# Nanobody mutations against a Nostoc sphaeroides Fe2OG dioxygenase domain-containing protein

Target sequence: MELGFVKKRIEKFVDIKFNSVLANLYRDGSDSNGWHSDNEKELGENPIIASLSLGASRKFKLRNNRNGENIDLILENGSLLIMAGSTQTYWKHTVPKTRQNVSPRINLTYRVVNNLNP

Starting nanobody, numbered sequentially along the chain: EVQLVESGGGLVQAGGSLGLSCSASGLSYFSPLQGWYRQAPGKQREFVARILDNSYTIYADTVKGRFTISRDNAKNTVYLQMNSLKPEDTAVYYCSSALIINEEYWGQGTLVTVSS

All structures and outcomes here come from computed predictions, and no affinity is measured.

## F30->E/S31->L

With F30->E/S31->L, predicted affinity improves over the starting design. In CDR1, F30 gives up its packing against target I71, T87 and W91, and S31 its contact with target G85. Neither replacement finds a steady partner, but the binder's Y29 now packs against target L62 and T87 and hydrogen-bonds to T87. The gain may come from this reseating of the loop, though neither mutation can be credited alone. This candidate becomes the parent.

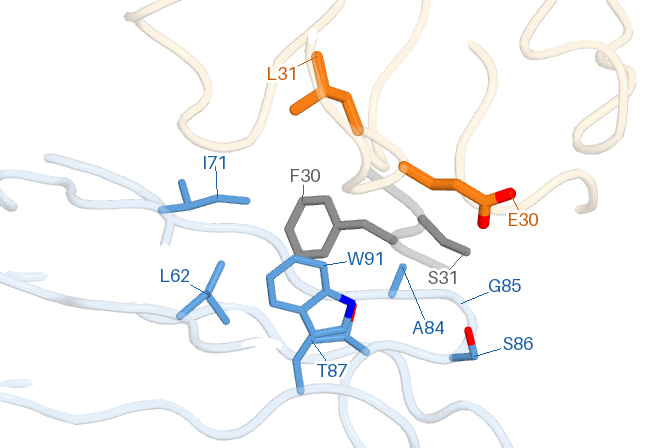
F30->E/S31->L near target I71, G85, T87 and W91, with old side chains in gray, new ones in orange and target residues in blue. These views use one predicted model apiece and draw its polar contacts as dashes; the discussion ignores those that don't recur across predictions.

## R50->F

Predicted affinity after R50->F is sharply reduced. In the parent, R50 of CDR2 lies against target F13, a helix residue, and hydrogen-bonds to its backbone. The candidate has no reliable binding pose. Phenylalanine offers a packing surface but no side-chain hydrogen-bond donor, which suggests that hydrophobic contact cannot replace the long, polar arginine. The parent is kept.

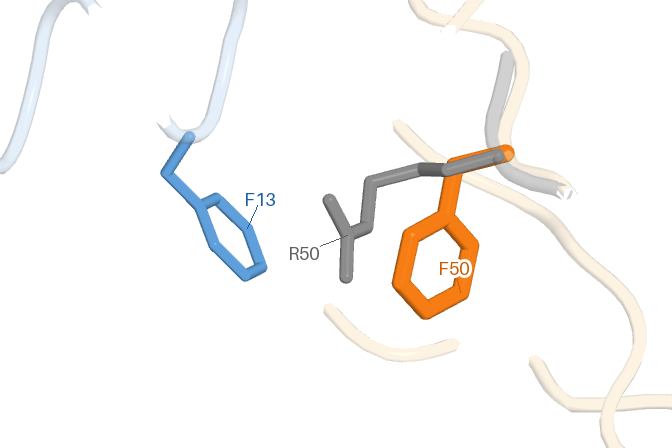
R50->F laid onto the parent's pose beside target F13.

## D53->S/I100->F

D53->S/I100->F modifies CDR2 and CDR3, and computed affinity falls steeply. The parent's D53 rests against target I48 and A84 and hydrogen-bonds to the backbone of G85, while its I100 covers the target strand residues L73, L75 and L81. The candidate cannot be placed with confidence. Serine may be too short or phenylalanine too bulky, but the two effects cannot be separated. Both mutations are dropped.

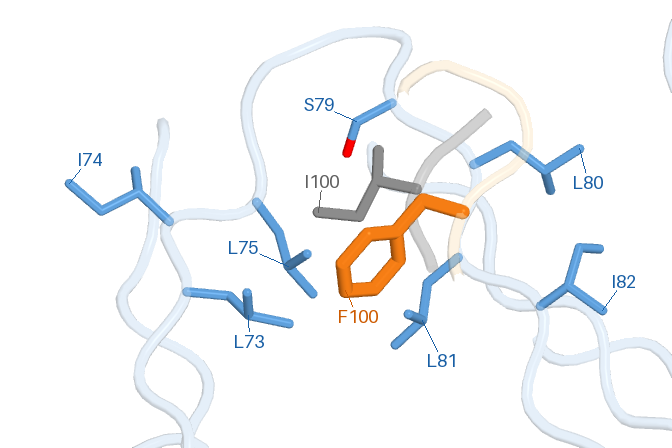
I100->F among target L73, L75 and L81.

## Y29->Q

With Y29->Q, modelled binding suffers badly. The parent's CDR1 tyrosine packs against target L62, I71, T87 and W91 and hydrogen-bonds to T87. Glutamine keeps none of these contacts, and new packing between binder L99 and target I71 does not compensate. This largely nonpolar patch appears to need a broad ring more than a flexible amide. Y29 stays.

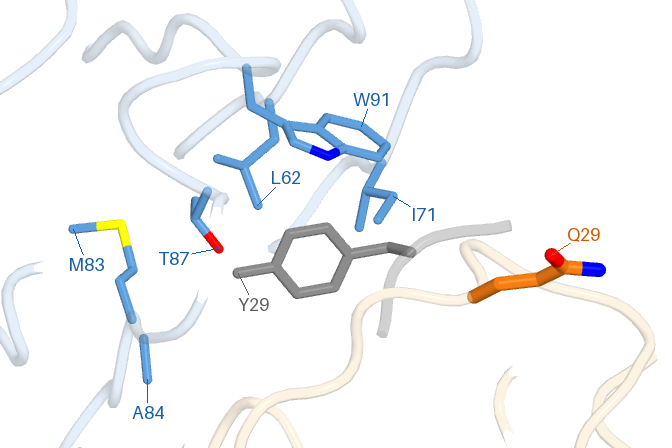
Y29->Q near target L62, I71, T87 and W91.

## Y29->D

Y29->D leaves predicted affinity far below that of the parent. The model finds no dependable pose once the tyrosine's packing and hydrogen bond are removed. Aspartate is short and charged, so it probably covers little of the patch and would be costly to strip of water beside target L62 and I71. The mutation is discarded.

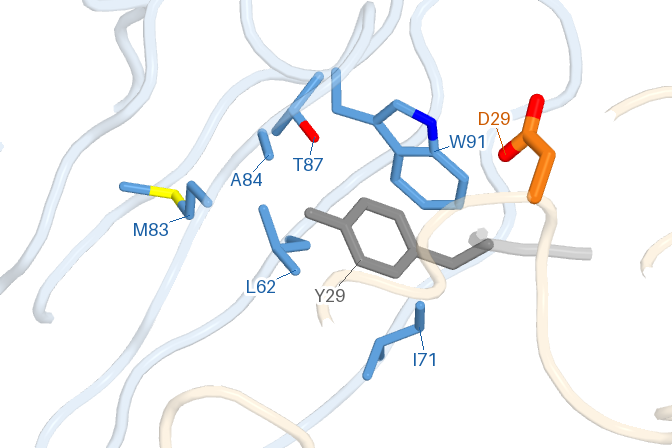
Y29->D laid onto the parent's pose near target L62, I71, T87 and W91.

## L99->I/I101->L

Expected affinity after L99->I/I101->L is essentially unchanged. In CDR3, I99 loses the leucine's packing against target L73 and L81, and L101 keeps target F13 and L80 but loses I82. Both backbone hydrogen bonds survive, from binder position 99 to target I82 and from 101 to target L80, and the backbone of binder S28 gains one to target E69. The preserved pairing with the target strand may explain why these isomer swaps are tolerated. The parent is retained.

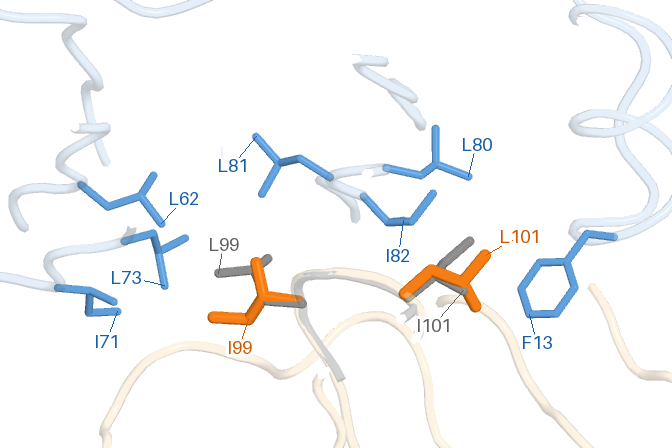
L99->I/I101->L beside target F13, L73, L80, L81 and I82.

## Y29->R/T57->N

When Y29->R/T57->N is introduced, computed affinity drops heavily. No convincing pose remains. T57 in CDR2 only grazes target D15 in the parent, whereas Y29 covers the patch around target L62 and W91. Given the glutamine and aspartate results, losing the ring is the likelier cause, although T57->N is not tested alone. Neither mutation is kept.

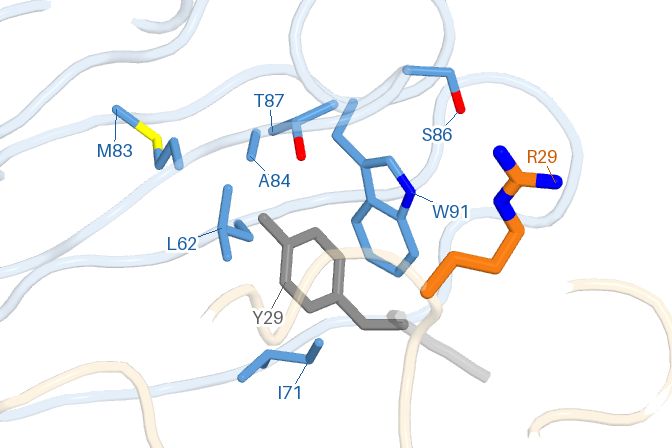
Y29->R laid onto the parent's pose near target L62, I71, T87 and W91.

## R50->Q/L52->P

Under R50->Q/L52->P, predicted binding deteriorates greatly. The parent's R50 engages target F13, and its L52 packs against target V14 and I48, but the candidate's placement is uncertain. Glutamine has less reach than arginine, while proline removes the leucine's projecting side chain and constrains the CDR2 backbone. Either could be responsible, and the parent stands.

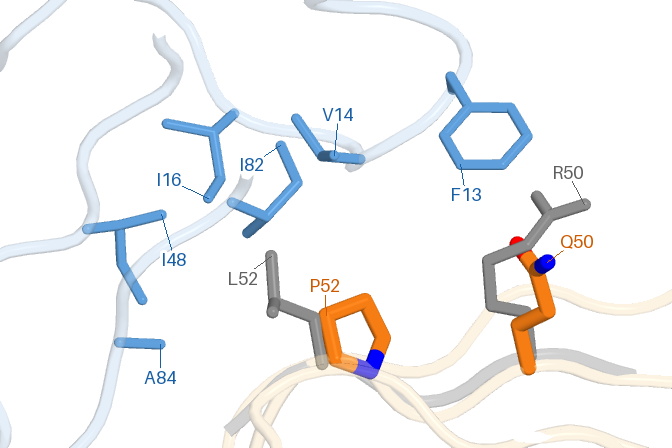
R50->Q/L52->P laid onto the parent's pose near target F13, V14 and I48.

## L52->W/Y56->A

For L52->W/Y56->A, modelled affinity is much diminished from the parent's. W52 keeps target V14, adds F13 and I82, and hydrogen-bonds to the V14 backbone, but gives up I48. A56 retains none of the tyrosine's packing against target I16 and I48. Both CDR2 positions thus lose I48, which may outweigh the tryptophan's new contacts. The pair is set aside.

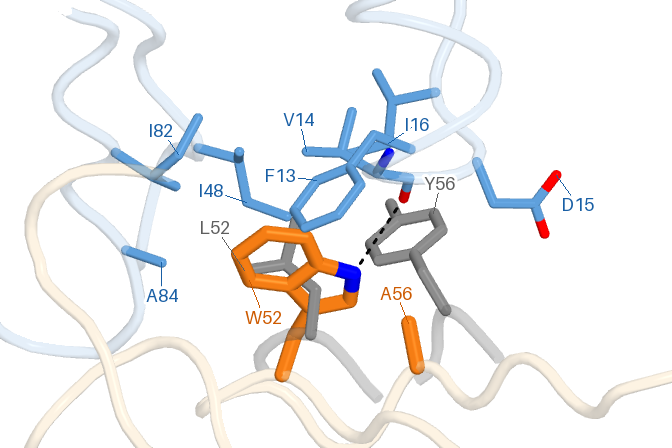
L52->W/Y56->A near target F13, V14, I16, I48 and I82.

## P32->G/R50->N

Predicted affinity after P32->G/R50->N is greatly reduced. In CDR1, P32 packs against target I82 and A84, whereas glycine only brushes I82. N50 just reaches target K12 and F13 and lacks the arginine's hydrogen bond.

Elsewhere, binder E30 gains a salt bridge to target R66, and binder L31 and L52 gain packing against target W91 and A84, respectively. Binder L27, S28 and Y29 lose their respective contacts with target I71, E69 and L62. Removing R50 is a plausible cause, as with R50->F, but the glycine may contribute. The parent is kept.

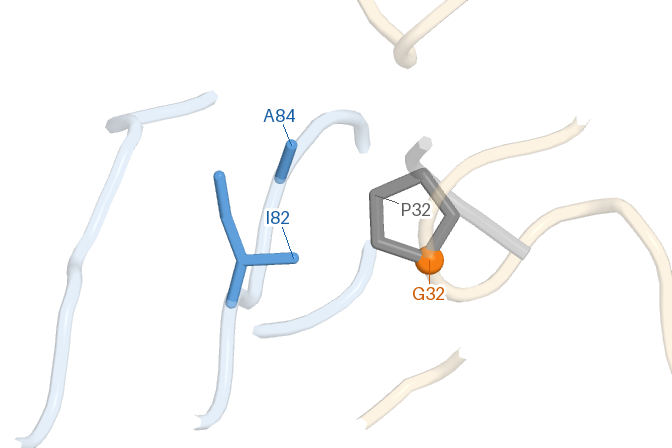
P32->G beside target I82 and A84.

## I100->R

I100->R alters CDR3, and expected affinity falls a long way. The parent's isoleucine sits against target L73, L75 and L81, and with arginine no reliable pose is found. These three leucines offer no partner for a charge, so the site appears to favor a compact hydrophobic side chain. I100 stays.

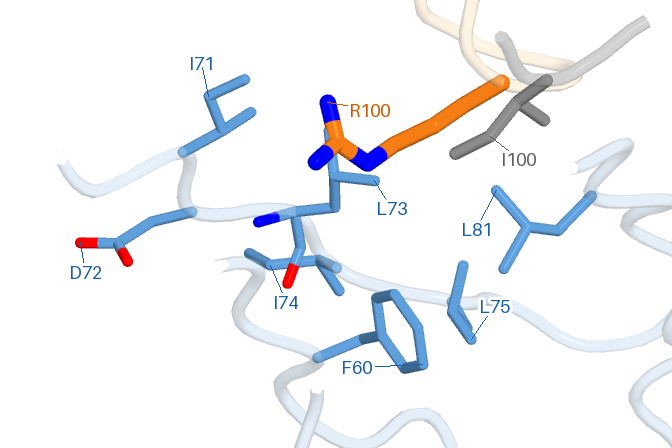
I100->R laid onto the parent's pose near target L73, L75 and L81.

## L52->F

With L52->F, computed binding suffers severely. Leucine packs against target V14 and I48, whereas the phenylalanine candidate cannot be confidently positioned. Both residues are hydrophobic, so the problem is probably shape: a rigid, wider ring may not fit where the branched chain does. The mutation is not carried forward.

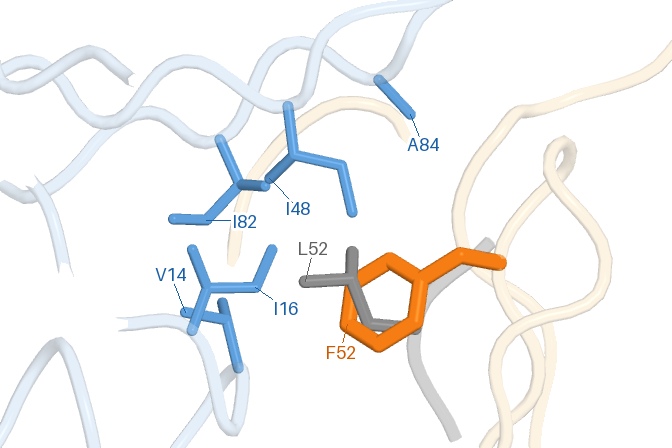
L52->F near target V14, I16 and I48.

## Y56->A

Y56->A leaves predicted affinity diminished relative to the parent. Alanine loses the ring's packing against target I16 and I48 and makes only glancing contact with V14 and D15, so a methyl group seems too small here. The loss is milder than with L52->W/Y56->A, which implies that the tryptophan adds a penalty of its own. The parent is retained.

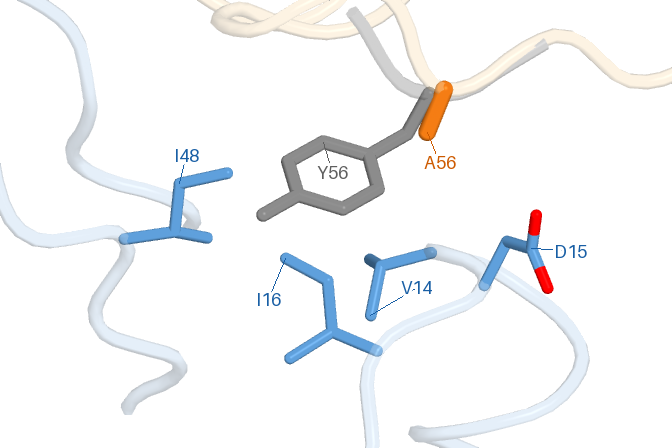
Y56->A near target V14, D15, I16 and I48.

## L52->Y/I101->L

Modelled affinity after L52->Y/I101->L is sharply reduced. The candidate has no trustworthy pose, unlike the parent, where L52 meets target V14 and I48 and I101 meets target F13, L80 and I82. I101->L is tolerated alongside L99->I, while L52->F alone is damaging, so the ring at binder position 52 is the likelier cause. Both mutations are dropped.

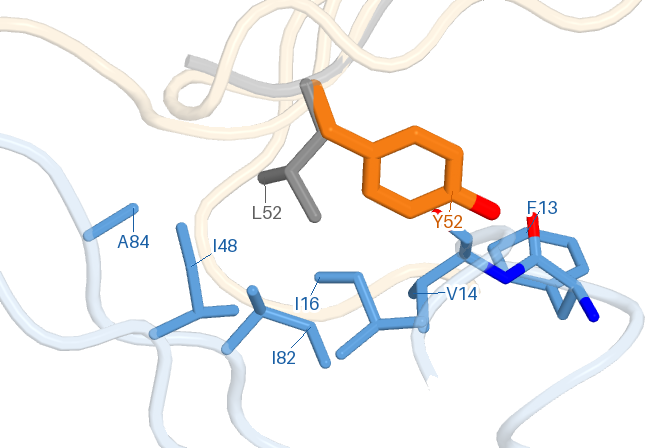
L52->Y laid onto the parent's pose near target V14, I48 and I82.

## Y56->H

Y56->H changes CDR2, and predicted affinity rises. Where tyrosine packs against target I16 and I48, histidine packs against D15 and I16. Unlike alanine it keeps a ring at this site, and its smaller, polar ring may suit the neighboring aspartate. A close approach of like charges, binder E103 and target E76, also disappears. This candidate becomes the parent.

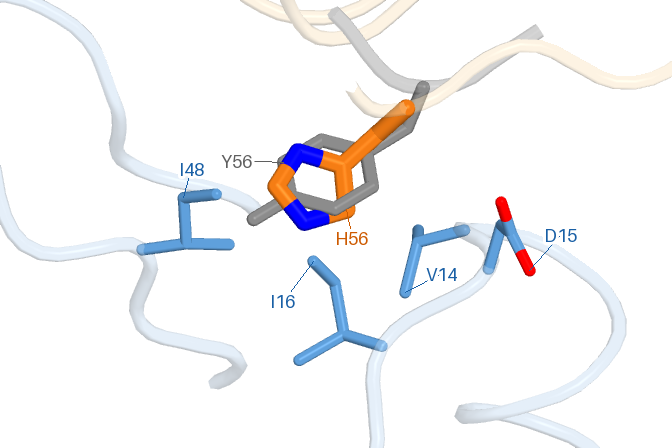
Y56->H near target D15, I16 and I48.

## A98->V

With A98->V, expected binding weakens. Neither alanine nor valine at this CDR3 position makes steady contact with the target, so any effect is probably indirect. Target V14 gains contact with binder L33 but loses binder I58, and binder E103 again lies near target E76. These shifts do not clearly explain the loss. A98 stays.

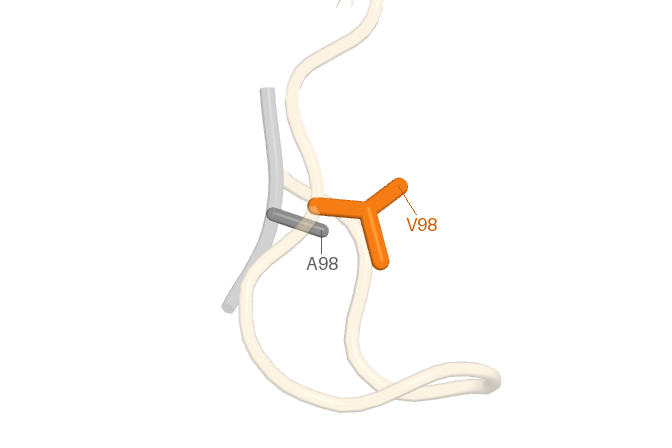
A98->V, with no target residue close enough to be drawn.

## L52->I/I58->V

L52->I/I58->V retains roughly the parent's predicted affinity. In this parent, L52 packs against target I16 and I48, and isoleucine shifts to V14 and I48. Also in CDR2, the shorter V58 only skims target K12 through D15, where I58 packs against F13, V14 and D15. The looser contact carries no evident net cost, and the parent is kept.

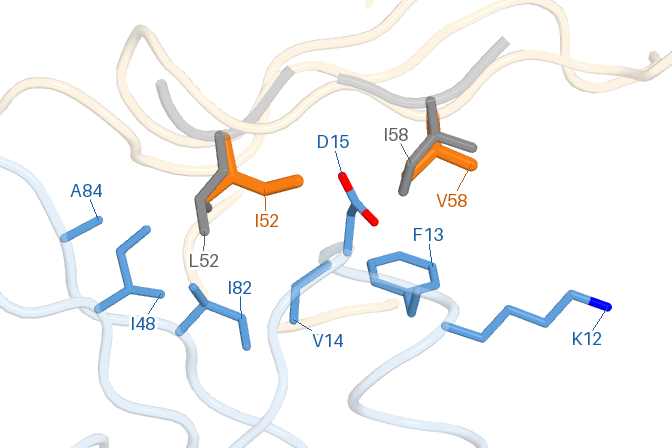
L52->I/I58->V near target F13, V14, D15 and I48.

## L52->I

Computed affinity after L52->I alone is about the same as the parent's. Isoleucine again trades target I16 for V14 and keeps I48, which suggests that the site accepts either branched isomer. Binder E103 approaches target E76 without an apparent penalty. The match with the previous candidate implies that I58->V is also near neutral. The parent stands.

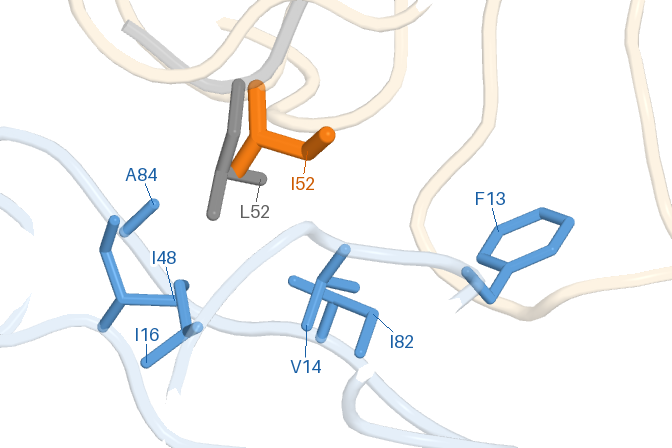
L52->I near target V14, I16 and I48.

## P32->Y/L99->I

P32->Y/L99->I modifies CDR1 and CDR3, and predicted affinity rises markedly. Y32 gives up the proline's packing against target I82 and A84 and has no steady contact of its own. I99 preserves the packing against target L73 and L81 and the backbone hydrogen bond to I82.

The new contacts arise elsewhere in CDR1. Binder S28 packs against target W91, and binder E30 forms a salt bridge with target R66 and a hydrogen bond to W91. Binder L27 and Y29 both lose target I71, and Y29 loses its hydrogen bond to target T87.

Replacing proline may let the loop settle differently, but neither mutation is tested alone. The R66 salt bridge also appears with P32->G/R50->N, so it does not guarantee a gain. Both mutations are carried forward.

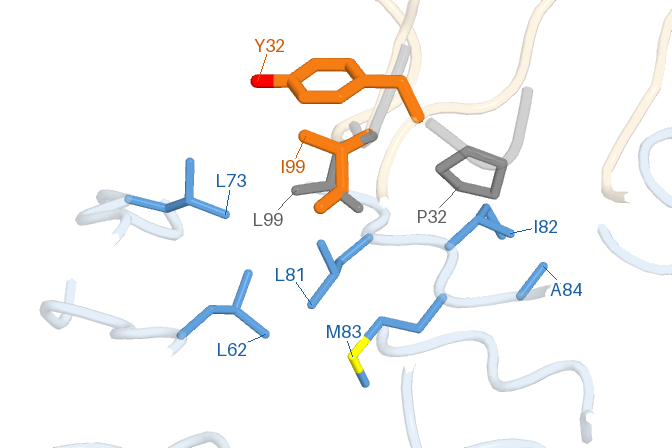
P32->Y/L99->I near target L73, L81, I82 and A84.

## Final design: F30->E/S31->L/P32->Y/Y56->H/L99->I

The best design has a confidently modelled interface and far higher predicted affinity than the starting nanobody.

Final sequence: EVQLVESGGGLVQAGGSLGLSCSASGLSYELYLQGWYRQAPGKQREFVARILDNSHTIYADTVKGRFTISRDNAKNTVYLQMNSLKPEDTAVYYCSSAIIINEEYWGQGTLVTVSS

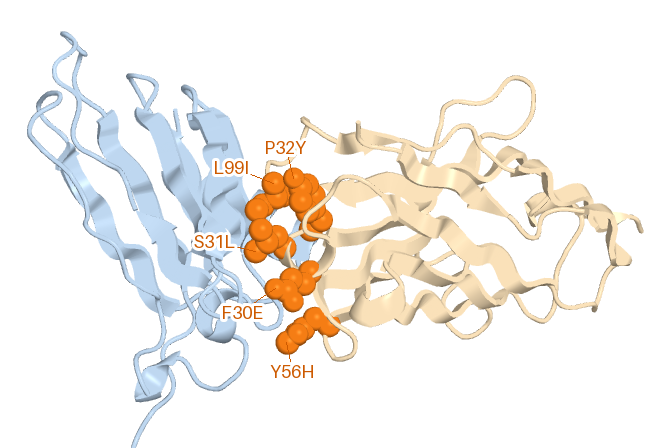
The final complex, with the target in pale blue, the binder in pale orange and side chains that differ from the start as orange spheres.

## What the predictions favor on this target

In CDR3, the predictions favor branched hydrophobic residues at binder positions 99 to 101. These cover target F13, L73, L75 and L80 to I82, while their backbone hydrogen-bonds to L80 and I82. Arginine at 100 and valine in place of A98 are disfavored.

In CDR2, they favor R50 against target F13, leucine or isoleucine at 52 against target V14 and I48, and a ring at 56, preferably histidine. The final design also keeps D53, which hydrogen-bonds to the backbone of target G85, and I58, where valine appears acceptable. Every candidate that replaces R50 or puts an aromatic residue or proline at 52 is predicted to bind far more weakly.

In CDR1, the favored arrangement has S28 hydrogen-bonding to target E69, acidic E30 paired with target R66 and W91, and hydrophobic L31 against target T87 and W91. Y32 accompanies this arrangement without steady target contact. Y29 is not among the final design's main contacts, but every polar or charged replacement on an earlier parent fares much worse, so the predictions favor keeping it.